The starting design is a 73-residue helical minibinder, modelled against a DUF4312 family protein from Nocardiopsis. All structures and binding effects here are computed predictions, not experimental measurements.

Target sequence: MAAVELTVEVSGSGPTRERAFAAAMAQVQARVRDRVAGVPIRIEPRDIALVRATEERRTERFLGLFLPRTRSDFALVVSVTVHVTAFRLDDVEFAVSDEHLSPIQRLLHLR

Starting binder sequence: SKRRERLIRLIERLIRELKKQGYEHAAEFAARKLKEAEEGDDDELLFVAQFGGFFMKDDDNPELKEIAKEVLQ

Here is the predicted structure of the unmutated complex.
């Protein structure tokens, strides 16, 4: 088993602050899986830092009617440090088994 | 406030369960952030709760999943 500490910078956006945060957090898990050799068993948060937070407001018109609506788009950029415990498969050698022999090959080896 | 007290109790439950399950790094992080939030506002405490809850809501442990679900409410 191997342990590694990773720091990733992720971003997310959404119509609320909570949805923007959730979108960013979902990227952390994917980034960890892409950067870690082997199979992640545990991903534990060690630190989080807010890098940037913005709110963009837009006026939208509905279905050609002149009924303006104000919408917000929240965007977060966060730096997340995680401790990852993973099982590395690339250093493992799989043994070859006689059970992979064809039926004819098996008959030739039986006594 | 009642919300602050609820969140503090939930985070304390999360820390205890994380320690019980051997998630020492996550438990250390949550404990550190809870201590920092004692001097912060309710928004900082909410971010601590949401961060911990979001990471544990998909854990295989049913007690951790339950606590994480409550934290995210």
């Amino acid at each position: 088993m191997a342990a590694v500490e990773l720091t990733v910078e992720v971003s997310g956006s959404g119509p609320t602050r909570e949805r923007a945060f959730a979108a960013a957090m979902a990227q952390v898990q994917a980034r960890v899986r892409d950067r870690v050799a082997g199979v992640p068993i545990r991903i534990e948060p060690r630190d989080i830092a807010l890098v940037r937070a913005t709110e963009e407001r837009r006026t939208e018109r509905f279905l050609g009617l002149f009924l303006p609506r104000t919408r917000s788009d929240f965007a977060l950029v966060v730096s997340v440090t995680v401790h990852v415990t993973a099982f590395r498969l690339d250093d493992v050698e799989f043994a070859v088994s006689d059970e992979h022999l064809s039926p004819i090959q098996r008959l030739l080896h039986l006594r | 406030s009642k919300r602050r007290e609820r969140l503090i109790r939930l985070i304390e439950r999360l820390i205890r369960e994380l320690k019980k399950q051997g998630y020492e790094h996550a438990a250390e992080f949550a404990a550190r952030k809870l201590k920092e939030a004692e001097e912060g506002d309710d928004d900082e405490l909410l971010f601590v709760a949401q961060f911990g809850g979001f990471f544990m809501k998909d854990d295989d442990n049913p007690e951790l999943k339950e606590i994480a679900k409550e934290v995210l409410q």

Binder residues Gln21 to Ala26 run alongside a target strand, making backbone hydrogen bonds with its Arg42 and Glu44. From the binder's second helix, Phe29 covers target Pro45 to Ile48, and Arg32 hydrogen-bonds to the backbone of target Arg46. The third helix lays Phe47, Phe51, Phe54 and Phe55 over a hydrophobic patch that includes target Phe21, Met25, Val28 and Ile43.

Each variant alters the template, meaning the best binder so far, initially the starting design.

## Variant 1

Q: Is my colleague right that changing glutamate 24 to asparagine and phenylalanine 29 to lysine weakens binding?

A: Yes, predicted binding is weaker. The variant cannot be placed reliably, so its contacts are unknown. Lysine probably replaces the ring poorly against target Pro45 and Ile48, though either change could be responsible.

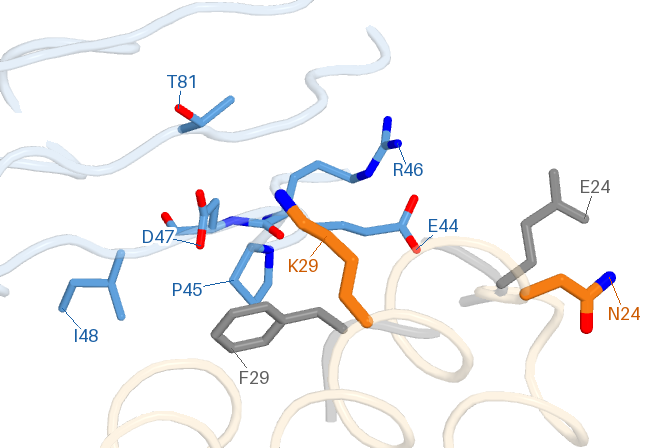
Phenylalanine 29 to lysine and glutamate 24 to asparagine are overlaid on the template's pose, old side chains gray and new ones orange, with target Glu44 to Ile48 in blue. Here and below, any dashes link polar atoms that lie close in one sampled model; the discussion ignores those that don't recur across predictions.

## Variant 2

Q: What happens to binding if we change valine 71 to leucine?

A: It is predicted to improve, and this becomes the template. Neither side chain keeps contact with the target from the fourth helix, and binder Phe54 loses its packing against target Ala26. The contacts do not explain the gain.

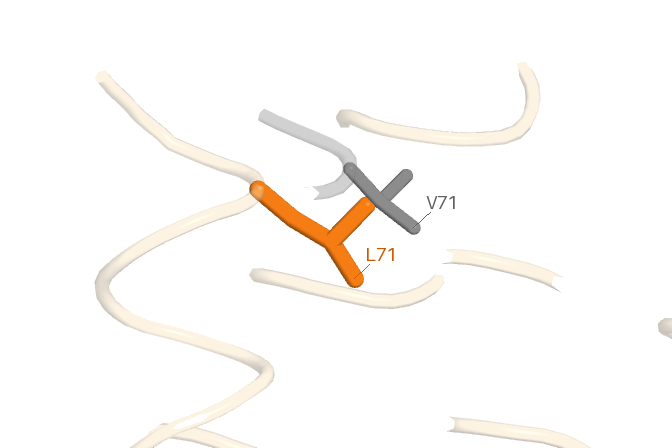
Valine 71 to leucine is shown, with no target residue near enough to draw.

## Variant 3

Q: Quick check on phenylalanine 29 to alanine with aspartate 58 to histidine: gain, loss or wash?

A: A predicted loss, with no dependable pose. Binder Asp58 has no lasting target contact in the template, so removing the ring that covers the target strand is the likelier cause.

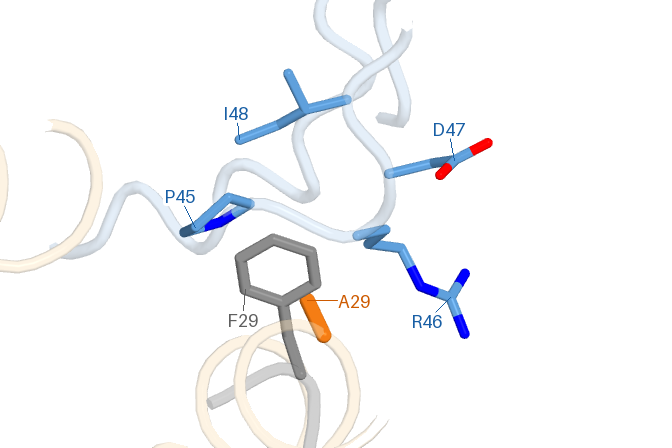
Phenylalanine 29 to alanine appears beside target Pro45 to Ile48.

## Variant 4

Q: Compared with the template, does changing lysine 33 to arginine and phenylalanine 54 to leucine improve binding?

A: No, predicted binding declines sharply. In the template, Lys33 only grazes target Ile48, while Phe54 rests on target Ala22 and Met25. The variant's placement is uncertain, and the two effects cannot be separated.

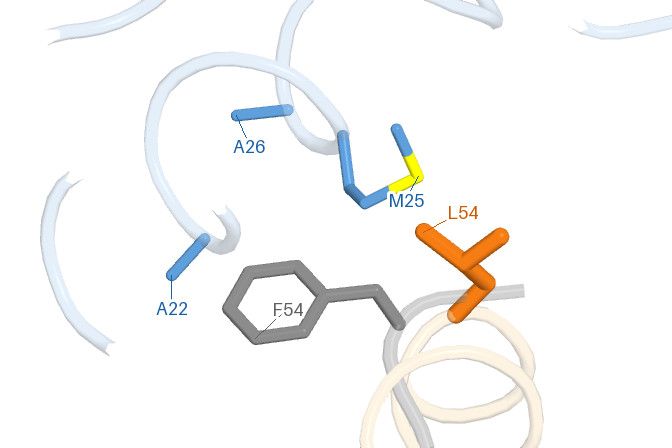
Phenylalanine 54 to leucine is overlaid on the template's pose near target Ala22, Met25 and Ala26.

## Variant 5

Q: Does changing tyrosine 23 to tryptophan and glutamate 24 to aspartate affect binding at all?

A: Yes, it weakens predicted binding. The template's Tyr23 lies against target Arg42 and Glu44, and its Glu24 makes a backbone hydrogen bond with the latter. A larger ring beside a shorter acid may distort this stretch, but no reliable pose confirms it.

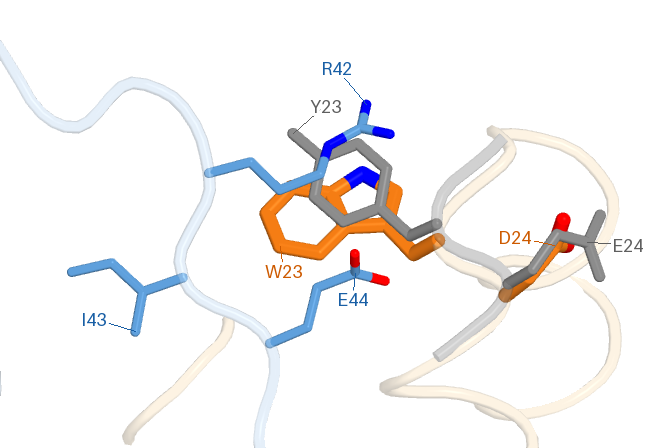
Tyrosine 23 to tryptophan and glutamate 24 to aspartate appear with target Arg42, Ile43 and Glu44.

## Variant 6

Q: My colleague thinks the arginine 32 to glutamate variant binds more poorly than the template. Is that true?

A: Yes, predicted binding is much poorer, and the pose is unresolved. Glutamate's side chain cannot donate arginine's hydrogen bond to the backbone of target Arg46, and nearby target Asp47 may repel it.

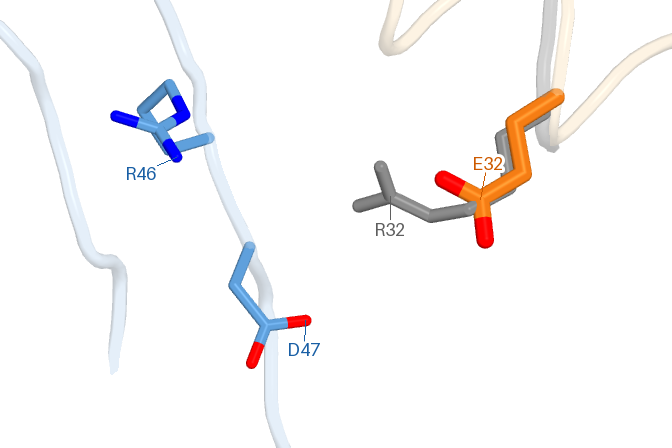
Arginine 32 to glutamate is drawn with target Arg46 and Asp47.

## Variant 7

Q: What happens if we go with alanine 26 to tyrosine and arginine 32 to tyrosine?

A: Modelled binding gets far weaker, with no trustworthy placement. Binder Ala26 fits against target Glu44 and Pro45, where a ring probably lacks room. Losing the arginine may also contribute.

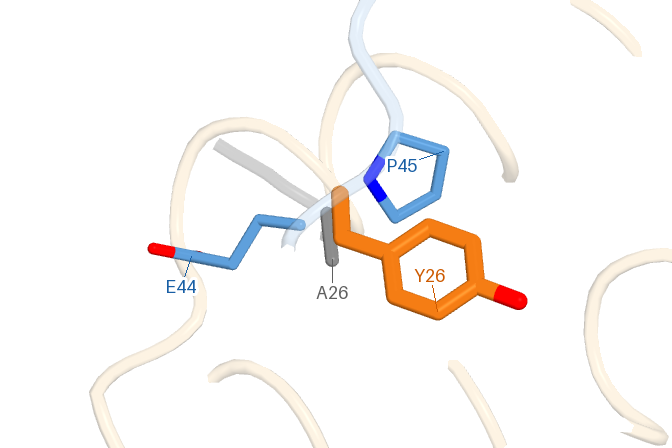
Alanine 26 to tyrosine is overlaid on the template's pose beside target Glu44 and Pro45.

## Variant 8

Q: Phenylalanine 51 to isoleucine with leucine 64 to isoleucine: gain, loss or wash?

A: A predicted gain, and both changes carry forward. Binder Ile51 keeps the ring's contacts with target Phe21 and Ile48 but gives up Met25 and Pro45. Binder position 64 has no steady contact either way. A smaller hydrophobic side chain may fit more easily, although neither change is tested alone.

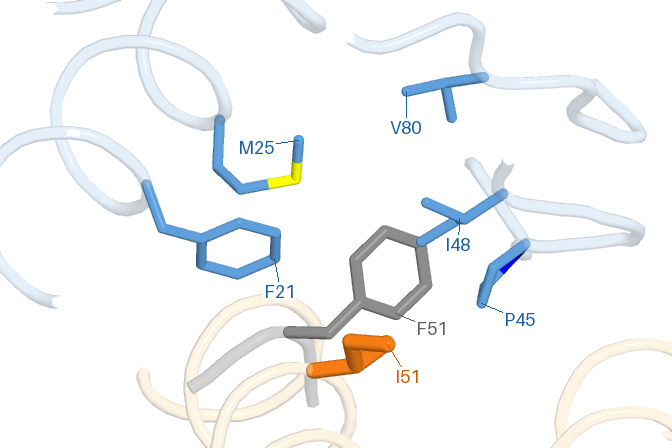
Phenylalanine 51 to isoleucine sits among target Phe21, Met25, Pro45, Ile48 and Val80.

## Variant 9

Q: Relative to the template, is binding improved by changing glutamate 39 to lysine and aspartate 43 to glutamate?

A: Yes, computed binding improves, and both changes join the template. Unlike the shorter aspartate, binder Glu43 forms a salt bridge with target Arg17, despite the like charge of target Glu18 nearby. Binder position 39 still makes no steady contact, so the bridge is the more plausible explanation.

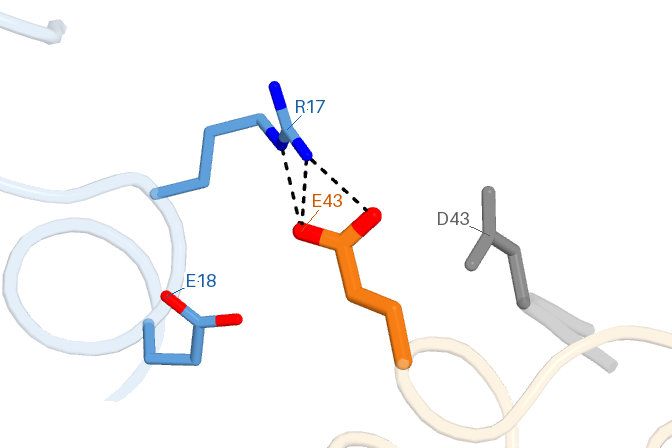
Aspartate 43 to glutamate appears with target Arg17 and Glu18.

## Variant 10

Q: Does changing glutamine 50 to glutamate and isoleucine 51 to threonine do anything to binding?

A: Yes, it greatly weakens predicted binding and leaves the pose uncertain. Glutamate cannot donate glutamine's hydrogen bond to the backbone of target Glu18 and brings a like charge toward it. Threonine adds a polar group where isoleucine meets target Phe21 and Ile48. Either could be costly.

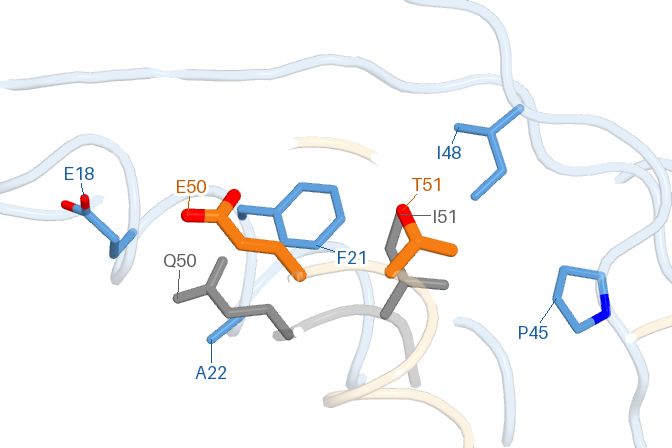
Glutamine 50 to glutamate and isoleucine 51 to threonine are shown with target Glu18, Phe21 and Ile48.

## Variant 11

Q: Is it true, as my colleague suspects, that changing tyrosine 23 to histidine and phenylalanine 29 to tyrosine gives poorer binding?

A: Yes, far poorer in the prediction, with no convincing pose. Both original rings lie along the target strand, between its Arg42 and Ile48. The more polar replacements may pack less well there, though their shares of the loss are unknown.

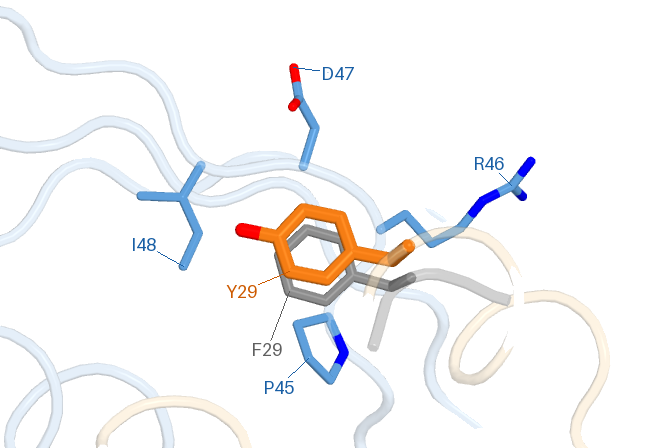
Phenylalanine 29 to tyrosine is drawn beside target Pro45 to Ile48.

## Variant 12

Q: What happens to binding with phenylalanine 29 to tryptophan and glutamate 43 to arginine?

A: It is predicted to get much weaker. Binder Trp29 retains target Pro45 and Arg46 but loses Asp47 and Ile48, while binder Arg43 turns the salt bridge with target Arg17 into a meeting of like charges. The binder also loses Glu24's backbone bond to target Glu44 and Phe47's packing against target Arg17 and Glu18. Both parts of the interface appear to suffer.

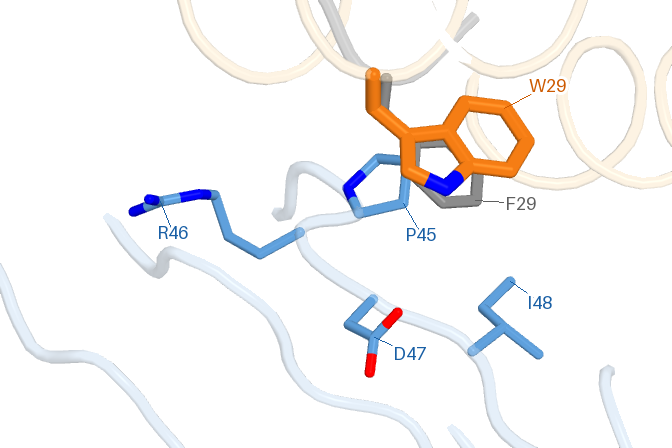
Phenylalanine 29 to tryptophan appears with target Pro45 to Ile48.

## Variant 13

Q: Quick check on glutamine 50 to alanine: gain, loss or wash?

A: A computed loss. Alanine still touches target Phe21 but lacks the hydrogen bond to the backbone of target Glu18, and binder Phe47 comes away from target Arg17. That bond probably helps seat the helix in this template.

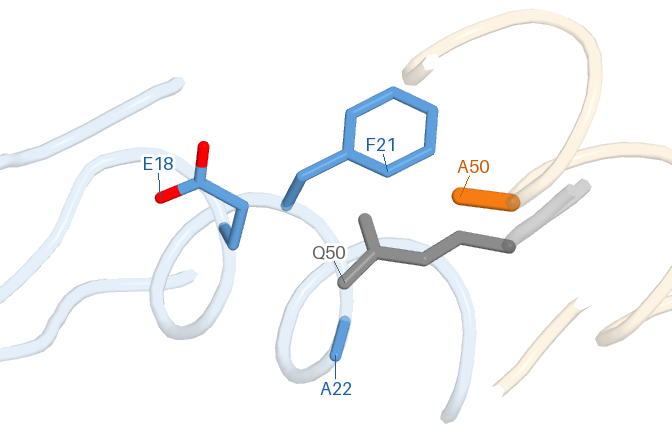
Glutamine 50 to alanine is shown with target Glu18, Phe21 and Ala22.

## Variant 14

Q: Compared with the template, does changing phenylalanine 54 to glycine and methionine 56 to phenylalanine improve binding?

A: Yes, predicted binding improves, and both changes are kept. Binder position 54 trades packing against target Met25 and Ala26 for a backbone-to-backbone hydrogen bond with that alanine. Binder Phe56 rests on target Pro45, whereas methionine only brushes target Ile43.

Elsewhere, binder Leu46 and Gln50 gain packing against target Glu18, and binder Ile51 against target Met25. The binder gives up Gln21's bond to target Arg42, Arg32's bond to target Arg46 and Gln50's contact with target Phe21. The pair of changes may let the third helix settle closer.

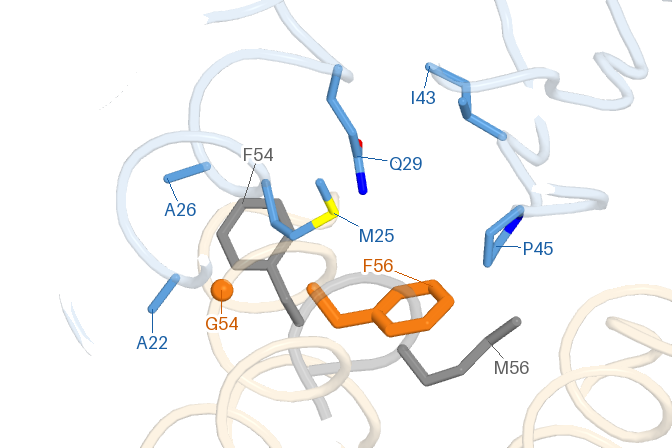
Phenylalanine 54 to glycine and methionine 56 to phenylalanine appear with target Met25, Ala26, Ile43 and Pro45.

## Variant 15

Q: Does phenylalanine 29 to glutamate affect binding at all?

A: Yes, it severely weakens modelled binding, and no reliable pose emerges. This change isolates the ring covering target Pro45 to Ile48. Losing its nonpolar surface probably matters, perhaps compounded by placing an acid near target Asp47.

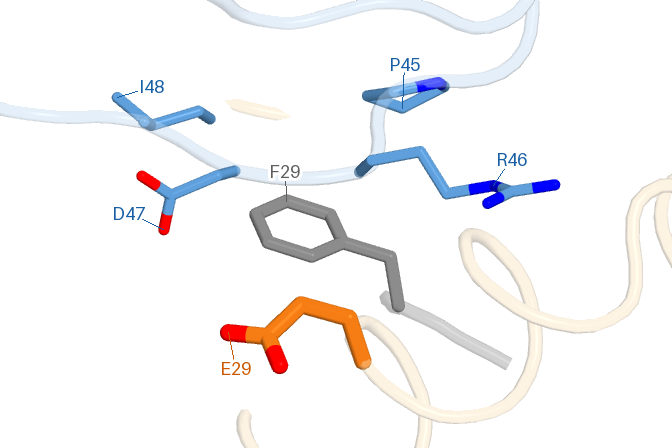
Phenylalanine 29 to glutamate is shown beside target Pro45 to Ile48.

## Variant 16

Q: Would you agree with my colleague that changing glutamine 50 to arginine and phenylalanine 55 to tryptophan weakens binding?

A: Yes, predicted binding falls steeply. Binder Gln50 packs against target Glu18 and Ala22, whereas arginine merely skims the glutamate. Binder Trp55 reaches target Val80 and hydrogen-bonds to the backbone of target Ile43, but loses target Met25, Val28, Gln29 and Glu44. Binder Gln21 and Arg32 regain their bonds while Leu46 and Phe47 lose contacts, suggesting that the added bulk displaces the third helix.

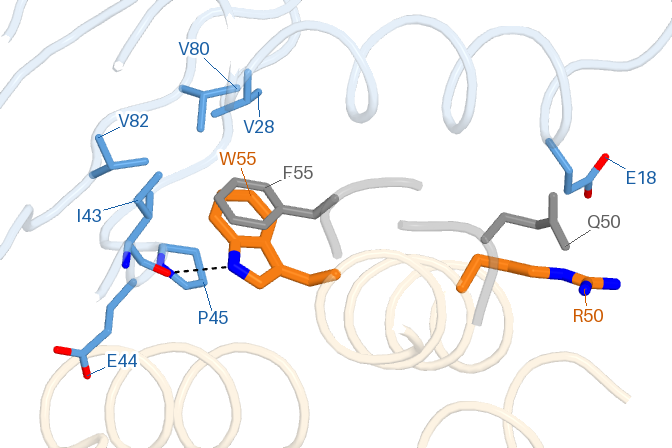
Phenylalanine 55 to tryptophan and glutamine 50 to arginine are drawn with target Glu18, Val28, Ile43 and Val80.

## Variant 17

Q: What happens if we choose glycine 22 to glutamine and phenylalanine 55 to tyrosine?

A: Binding is expected to get far weaker. Binder Gln22 lacks glycine's backbone bond to target Arg42. Binder Tyr55 hydrogen-bonds to the backbone of target Ile43 but loses packing against target Ile43, Glu44 and Val82. Binder Gly54, Phe56 and Asp59 also lose contacts with target Ala26, Pro45 and Gln29, respectively. The loop may need glycine's flexibility, the hydrophobic site may disfavor a hydroxyl, or both.

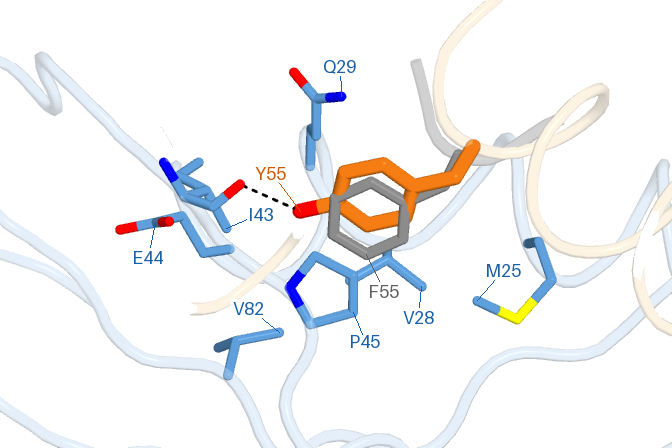
Phenylalanine 55 to tyrosine sits among target Met25, Val28, Gln29, Ile43, Pro45 and Val82.

## Variant 18

Q: Glutamine 50 to alanine, on the present template: gain, loss or wash?

A: A predicted wash, so the template stays. Alanine preserves the packing against target Glu18 and Ala22, although binder Phe47 loses target Glu18 and binder Phe55 loses target Met25. Unlike in variant 13, the glutamine has no hydrogen bond to lose, which may explain the difference.

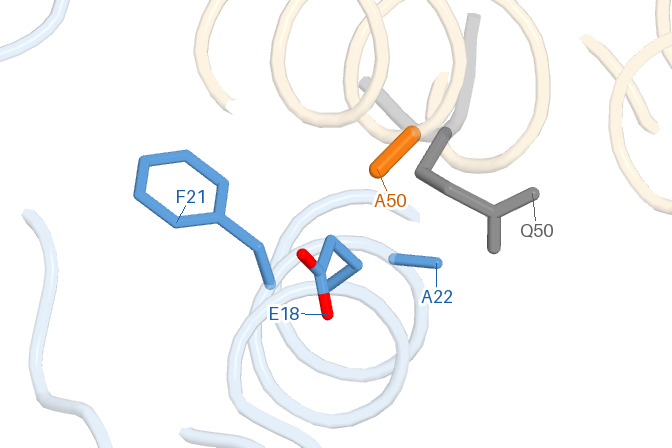
Glutamine 50 to alanine appears beside target Glu18, Phe21 and Ala22.

## Variant 19

Q: Does the glycine 52 to phenylalanine variant bind better than the template?

A: No, predicted binding is on a par, and the change is not kept. Glycine makes no steady contact, while the ring reaches target Pro45. Binder Gly54 loses its backbone bond to target Ala26, so the effects may cancel.

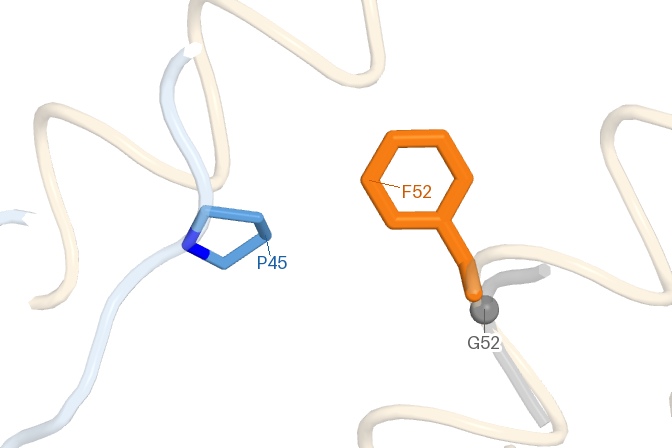
Glycine 52 to phenylalanine is drawn with target Pro45.

## The resulting design

The best design is variant 14, with a confidently modelled interface and far better predicted binding than the start. It carries glutamate 39 to lysine, aspartate 43 to glutamate, phenylalanine 51 to isoleucine, phenylalanine 54 to glycine, methionine 56 to phenylalanine, leucine 64 to isoleucine and valine 71 to leucine.

Final binder sequence: SKRRERLIRLIERLIRELKKQGYEHAAEFAARKLKEAEKGDDEELLFVAQIGGGFFKDDDNPEIKEIAKELLQ

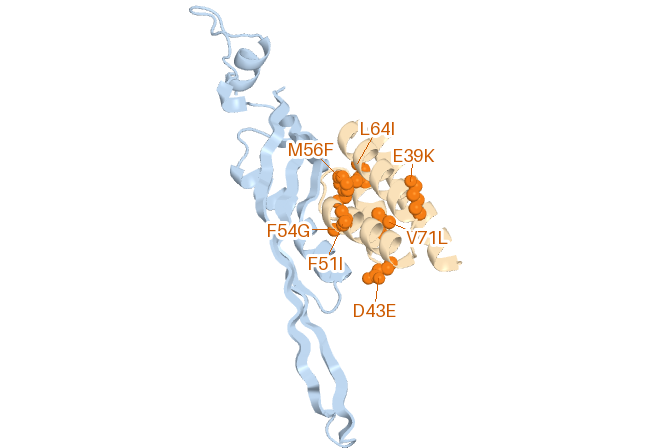
The whole final complex shows the target in pale blue and the binder in pale orange, with side chains that differ from the start as orange spheres.

## What this target wants

Along the target strand, the predictions favor backbone hydrogen bonds from binder Gly22 to Ala26, with Tyr23 packing alongside and Phe29 covering target Pro45 to Ile48. Every variant replacing Phe29 fares worse, even with another aromatic, though only glutamate is tested alone. Binder Arg32 is best retained, although its hydrogen bond appears dispensable.

On the binder's third helix, the predictions favor nonpolar Phe47, Ile51 and Phe55 over the hydrophobic patch, tiny Gly54 paired with Phe56, and an acid at 43 long enough to reach target Arg17. Binder position 50 tolerates alanine when its role is only packing.

They disfavor glutamate at binder positions 29 and 32. On the less certain evidence of paired changes, they also disfavor bulk at 22 and 26, other rings at 23 and 55, positive charge at 43, either charge at 50 and a polar side chain at 51.